Q: The target is the copper chaperone PCu(A)C, a bacterial protein that carries copper with methionine and histidine side chains, and the binder is a 78-residue, three-helix minibinder. Here are the two sequences.

Target: MMIKSTPTPALMIAALMGLAACNPSSEPKTDAEGGQAAAVVAADAWCRPSPNGAKAGGCYVTLTAATDDRLTGGSTPRAGMVQVHEMKTENGMMTMGEMAQGLPLPAGEAVALAPGGTHLMLMELTAPLVAGETVPLTLNFADAAPVTVQAKVRQPSAAGTDHGAH
Starting binder: DEEEEEEFILEVFLNAAPILREILNGDYSPDEAKIAILEFIEWAEYKFDKHGRGSYRARRIVREILRYLRRILRELQQ

What stands out on the target's surface?

A: M96, a methionine at the heart of the site. The target's H85 and M121 lie close by, M81, M87, M93, M94 and M123 spread the greasy, sulfur-rich surface outward, and a polar loop from R48 to K55 borders it. In the starting model, helix 2 of the binder covers most of this: L38 packs against M87, M94, T95 and M96, E42 sits over H85, M96 and M121, and Y46 covers M81 and M123. At the edges, the binder's E39 forms a salt bridge with the target's R48, and its K47 forms one with E124. The poses and the binding verdicts alike are computer predictions, not laboratory measurements.

Q: Start at the end of helix 3, with R74→N. What does R74 do, and what follows from shortening it?

A: R74 only grazes the target's M93. The mutation comes out level with the starting design in silico, so R74 stays. N74 rests on M93 somewhat more firmly, but this is one contact at the rim, which probably explains why so little changes.

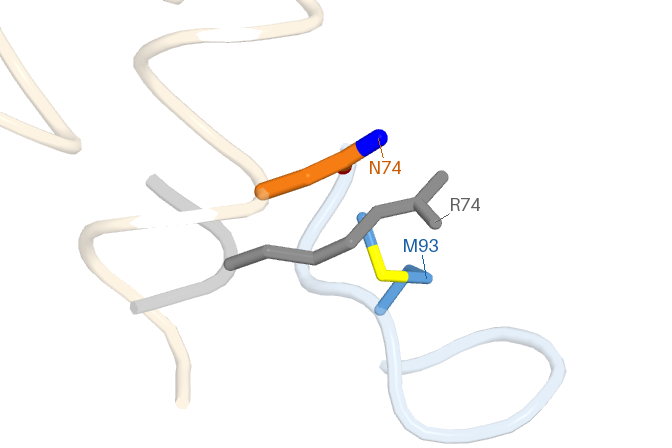
Close-up of R74→N beside the target's M93, with the old side chain in gray, the new one in orange and the target in blue. Each close-up shows one of several predicted models, with close polar atoms joined by dashes; only those that persist from model to model count as bonds in the text.

Q: Now the center of helix 2: E42→S. E42 packs on H85, M96 and M121. What happens when a long acid becomes a small hydroxyl?

A: Predicted affinity hardly moves, and E42 is kept. S42 touches H85, M96, M121 and M123 only lightly, while P18 of the binder picks up G53. E42 has no charged partner here, so perhaps little is lost with its carboxylate.

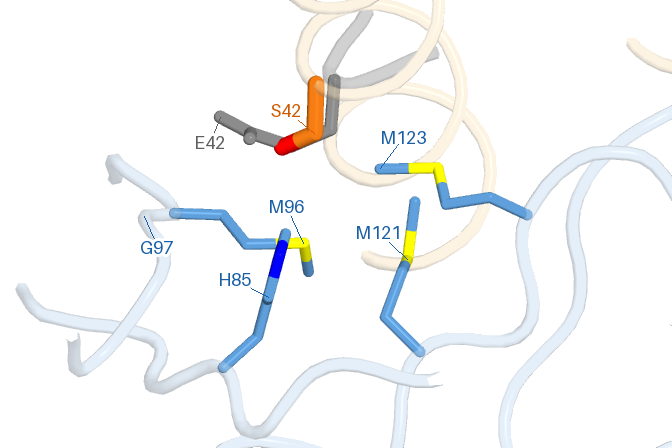
Close-up of E42→S with the target's H85, M96, G97, M121 and M123.

Q: At the end of helix 1, E22 lightly touches the target's P51. What does E22→D do, keeping the charge but shortening the side chain?

A: It is computed to be neither favorable nor unfavorable, so the starting design remains the running best. D22 has no steady contact with the target, and elsewhere R74 settles on M93. The contact given up was faint, which fits the flat result.

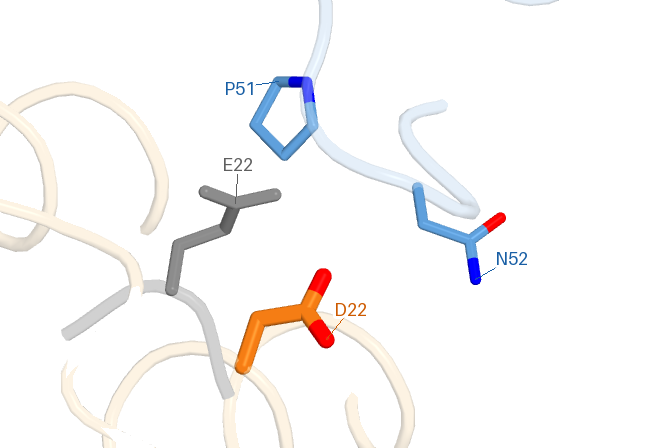
Close-up of E22→D with the target's P51 and N52.

Q: Back to position 74, this time with a large aromatic: R74→W. Does size matter there?

A: Not measurably in the predictions: the mutation performs on a par with the running best, and R74 is retained. W74 packs on M93, just as N74 does. With a small polar residue and a bulky aromatic giving the same verdict, this spot seems to have little influence.

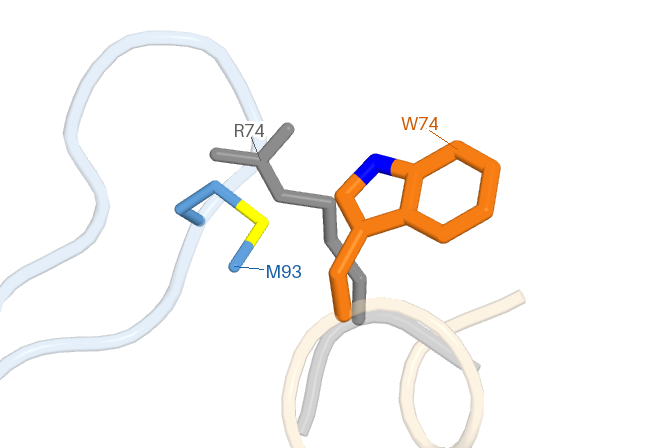
Close-up of R74→W with the target's M93.

Q: Y46, late in helix 2, lies across M81 and M123. What if the ring is replaced by a small branched side chain, Y46→V?

A: This one underperforms in silico, and Y46 stays. V46 is not placed with confidence, so its contacts can't be read. A likely reason is size: valine lacks the broad aromatic surface that tyrosine offers to two methionines.

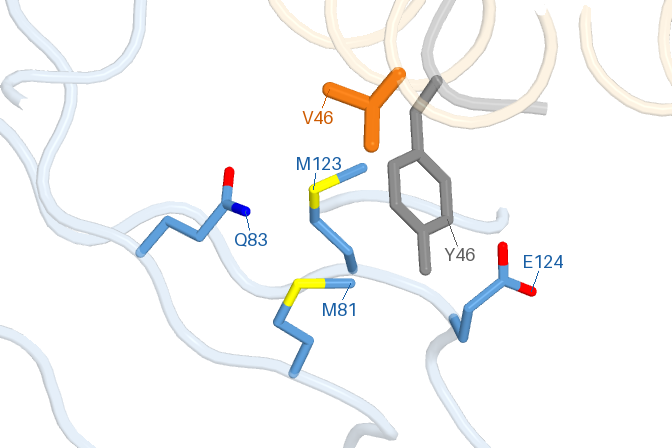
Close-up of Y46→V with the target's M81, Q83, M123 and E124.

Q: In helix 1, I19 has no steady contact with the target. What does I19→L do, given that the two side chains have the same atoms in a different arrangement?

A: Predicted affinity rises, and L19 is carried forward into a new running best. L19 now packs on P51. Around it, the binder's E22 packs on N52 and makes a hydrogen bond to its backbone, while Y28 also reaches P51. The inference is that leucine's different branching lets a greasy side chain meet the proline.

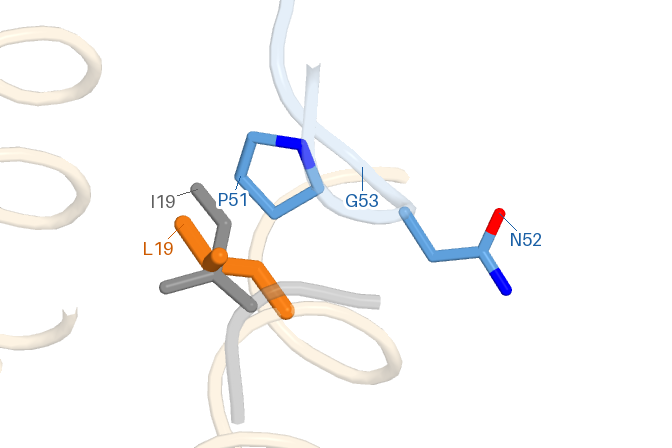
Close-up of I19→L with the target's P51, N52 and G53.

Q: Next, four mutations at once: L38V+R70E+L73F+Q77Y. L38 packs on M94, T95 and M96, and Q77 packs on M94. R70 and L73, both in helix 3, make only slight contact with M93 and M94. How does the set fare?

A: It is expected to reduce affinity, and by a large margin, so none of the four is kept. No new side chain has a confident position. Trimming L38 may cost contact with the methionines, but the mutations arrive together and the blame can't be divided.

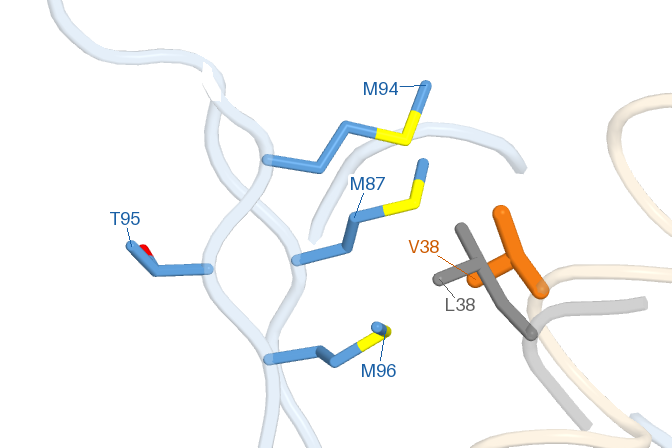
Close-up of L38→V, one of the four mutations, with the target's M87, M94, T95 and M96.

Q: Another set of four: N15D+E32I+K47Y+R70K. N15 in helix 1 packs on G53 and K55, E32 in helix 2 on P156, and R70 grazes M93. K47 packs on E124 and forms a salt bridge with it. What is the verdict?

A: Predicted affinity falls steeply, and the running best is unchanged. Again the new side chains lack a trustworthy placement. K47Y removes the positive charge that faces E124, which is a plausible part of the loss, though nothing here separates it from the other three.

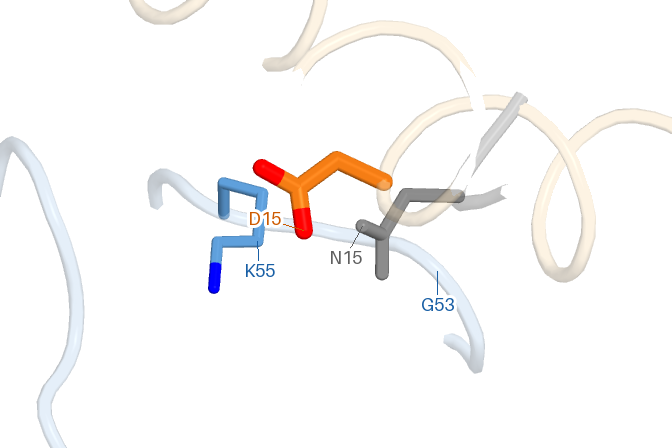
Close-up of N15→D, one of the four mutations, laid onto the earlier design's pose, with the target's G53 and K55.

Q: Position 77 on its own, then: Q77→L, near the end of helix 3. Q77 packs on M94. Would a purely greasy side chain suit a methionine better?

A: The mutation is computed to be unfavorable, and Q77 stays. L77 still packs on M94, while E22 of the binder loses its packing on N52. The contacts don't fully explain the drop. One possibility is that glutamine's polar amide is useful here and leucine can't replace it.

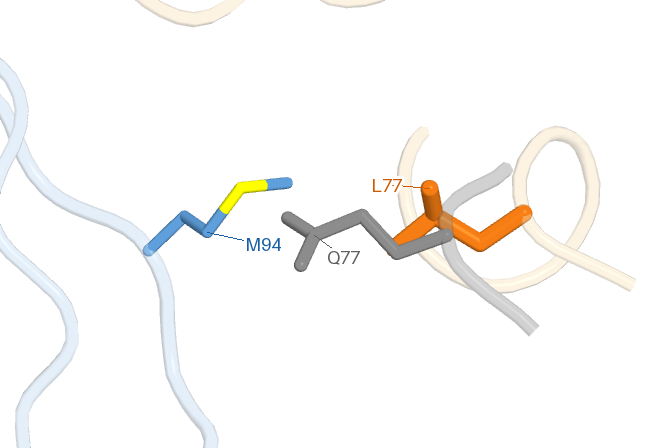
Close-up of Q77→L with the target's M94.

Q: Four more together: E11R+Y28K+W43L+K47M. E11 forms a salt bridge with the target's K55, Y28 packs on P51, W43 packs on K55, and K47 pairs with E124. What comes of changing them all?

A: The combination underperforms in silico by a wide margin, and all four original residues remain. None of the replacements is confidently placed. Charge offers a reasonable guess, since E11R sets a positive side chain toward K55 and K47M gives up the one facing E124, but the share of each mutation is unknown.

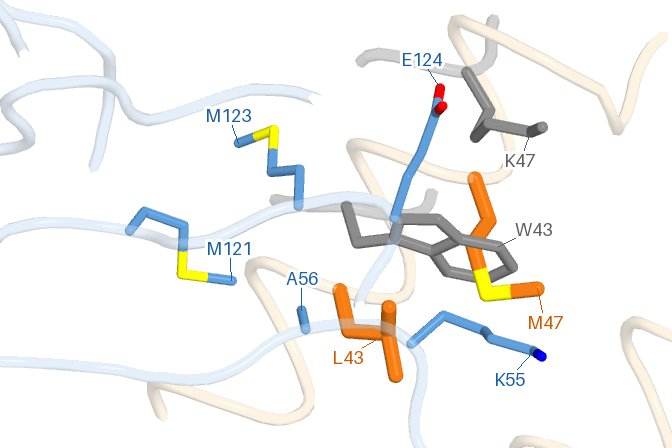
Close-up of W43→L and K47→M, two of the four mutations, with the target's K55, A56, M121, M123 and E124.

Q: One turn before L19 in the sequence comes P18, which makes slight contact with N52 and G53. What does P18→I change?

A: It outperforms the running best in silico by a large margin and becomes the new one, with L19 still in place. I18 packs properly on N52 and G53. Elsewhere E39 gains A56, F40 gains K55 and Q77 gains M93, though E22 loses its hydrogen bond to the backbone of N52. The likely reason is that isoleucine is bulkier and greasier than proline, and so fills more of the space beside this loop.

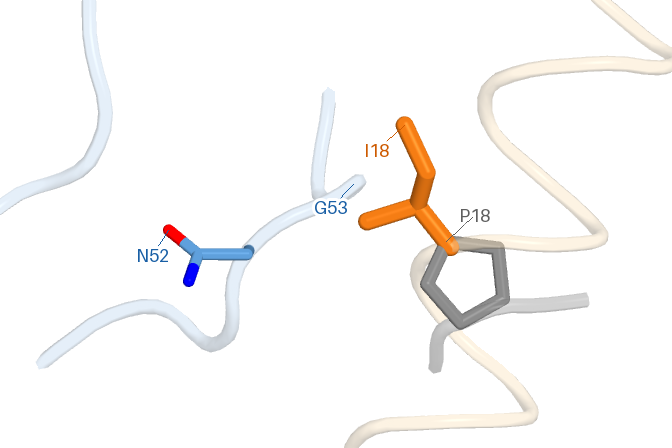
Close-up of P18→I with the target's N52 and G53.

Q: Return to E42, over H85, M96 and M121, and reverse its charge: E42→R. Does the site object?

A: It appears indifferent. Predicted affinity stays about where it was, and E42 is kept. R42 packs on M96 and M121 and makes a hydrogen bond to the backbone of M96, but no longer packs on H85. The new bond may simply offset the lost contact.

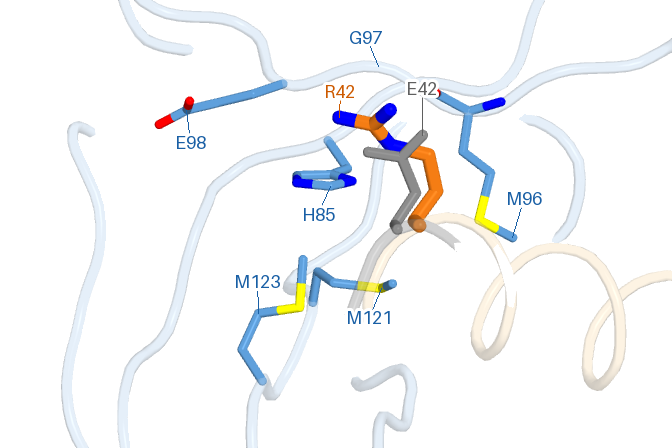
Close-up of E42→R with the target's H85, M96, G97, E98, M121 and M123.

Q: Now a mixed set: E22D+D27G+E39M+L73V. E22 packs on P51 and N52 and hydrogen-bonds to N52. E39 has its salt bridge with R48, packs on A56, G57, M96 and M121, and hydrogen-bonds to the backbone of G58. D27 touches nothing steadily, and L73 just brushes M94. What does the set do?

A: It is expected to enhance affinity, and all four mutations join I18 and L19 in the running best. M39 gives up the salt bridge but packs on G57, G58, M96 and M121. D22 keeps P51 and N52 and hydrogen-bonds to both the side chain and the backbone of N52. G27 and V73 change little at the surface, and L19 also gains A54. Methionine's greasy side chain probably suits M96 and M121, yet this step can't show which mutation brings the gain.

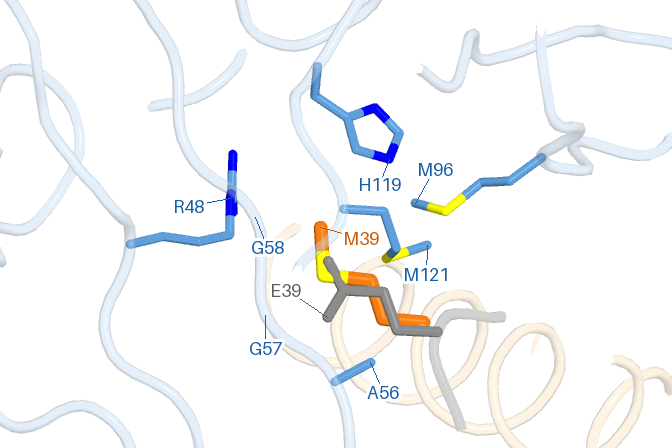
Close-up of E39→M, one of the four mutations, with the target's R48, A56, G57, G58, M96, H119 and M121.

Q: A36, early in helix 2, packs on P51. What does the much larger A36→Y bring?

A: No clear change: it ranks beside the running best, and A36 stays. Y36 packs on R48 and P51 and hydrogen-bonds to R48 and to the backbone of P49, and M39 picks up A56. In exchange, D22 and Y28 both lose P51, and M39 loses G58. The large ring seems to win contacts at its neighbors' expense.

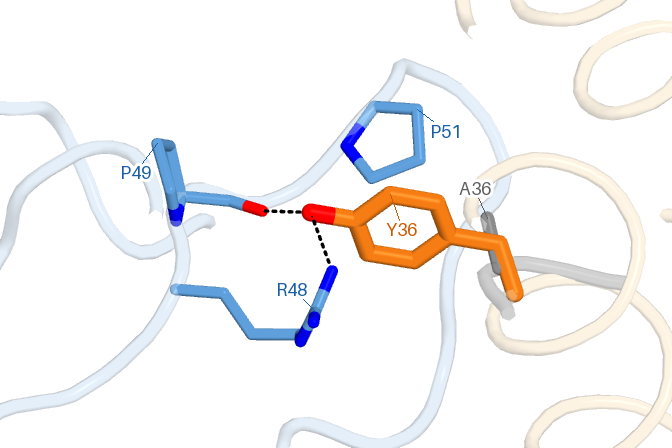
Close-up of A36→Y with the target's R48, P49 and P51.

Q: What about D31→E, at the start of helix 2, where D31 has no steady contact with the target?

A: The prediction is again a draw, and D31 is kept. E31 finds no steady contact either. The charge is the same and the side chain only slightly longer, so there is little reason to expect a shift.

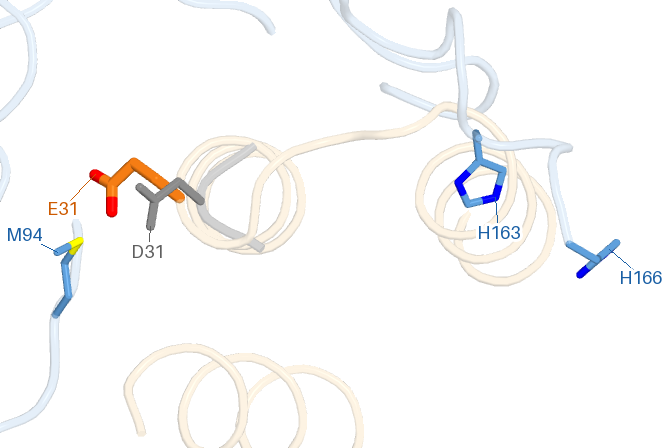
Close-up of D31→E with the target's M94, H163 and H166.

Q: And I23→L, at the end of helix 1, where I23 packs on P51? The same swap at position 19 gave a gain.

A: Here it is neutral in silico, and I23 remains. L23 packs on P51 just as isoleucine does. That likely accounts for the result: at 19 the swap created a contact, while at 23 the contact already exists.

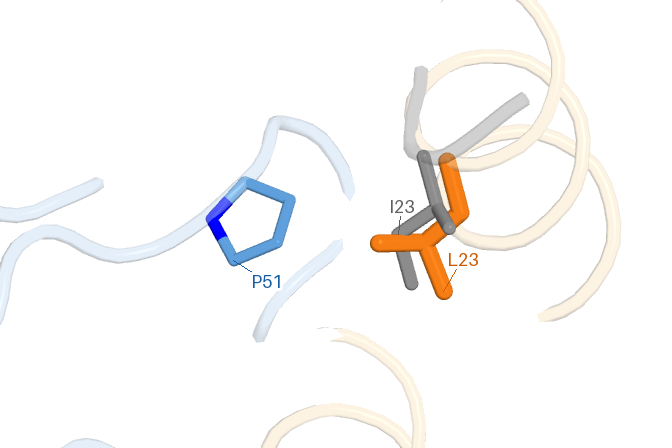
Close-up of I23→L with the target's P51.

Q: Which design stands at the end?

A: The one carrying P18I, I19L, E22D, D27G, E39M and L73V. Its predicted affinity is far above the starting design's, and its interface is modelled with confidence, though whether it really binds is unknown.

Best design: DEEEEEEFILEVFLNAAILLRDILNGGYSPDEAKIAILMFIEWAEYKFDKHGRGSYRARRIVREILRYLRRIVRELQQ

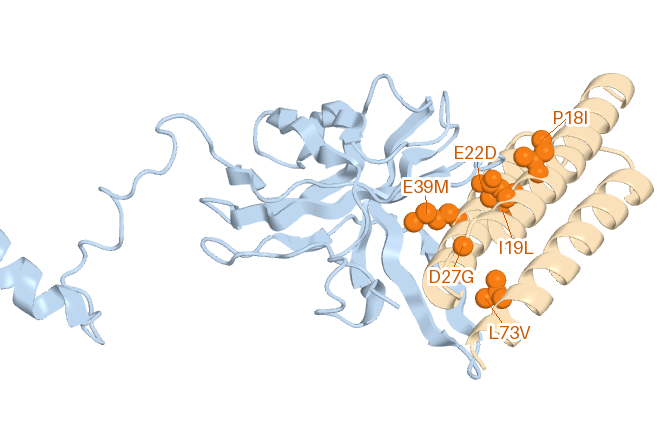
The whole final complex, with the target in pale blue, the binder in pale orange and the side chains that differ from the start as orange spheres.

Q: So what does this target want from a binder?

A: The predictions favor greasy side chains at the end of helix 1, against the loop from P51 to A54. I18 and L19 each bring a gain on their own, and I23 works equally well as leucine. D22 adds polar contacts to N52, but E22D alone is neutral in the starting design, so its value in the final one is uncertain.

Along helix 2, the methionine surface favors a broad side chain at 46, where tyrosine beats valine. L38 and M39 also lie on methionines, but both were changed only in company, so their importance is likely rather than shown. M39 replaces a salt bridge to R48, and in the final model E32 makes one instead. Position 42 accepts an acid, a small hydroxyl or a base, despite its central place.

At the edges, charge should be matched: E11 faces K55 and K47 faces E124. Reversing the first or neutralizing the second appears only in sets that fare far worse, which is a warning, not proof. At 77, glutamine is preferred to leucine, and in the final model it hydrogen-bonds to the backbone of M94.

Position 74 matters little, and so does the D31E swap. The tyrosine at 36 shows that new contacts don't help if neighbors lose theirs. What the predictions advise against is shrinking the aromatic at 46, making 77 purely greasy, and changing several contact residues at once, since a large loss then teaches little about its cause.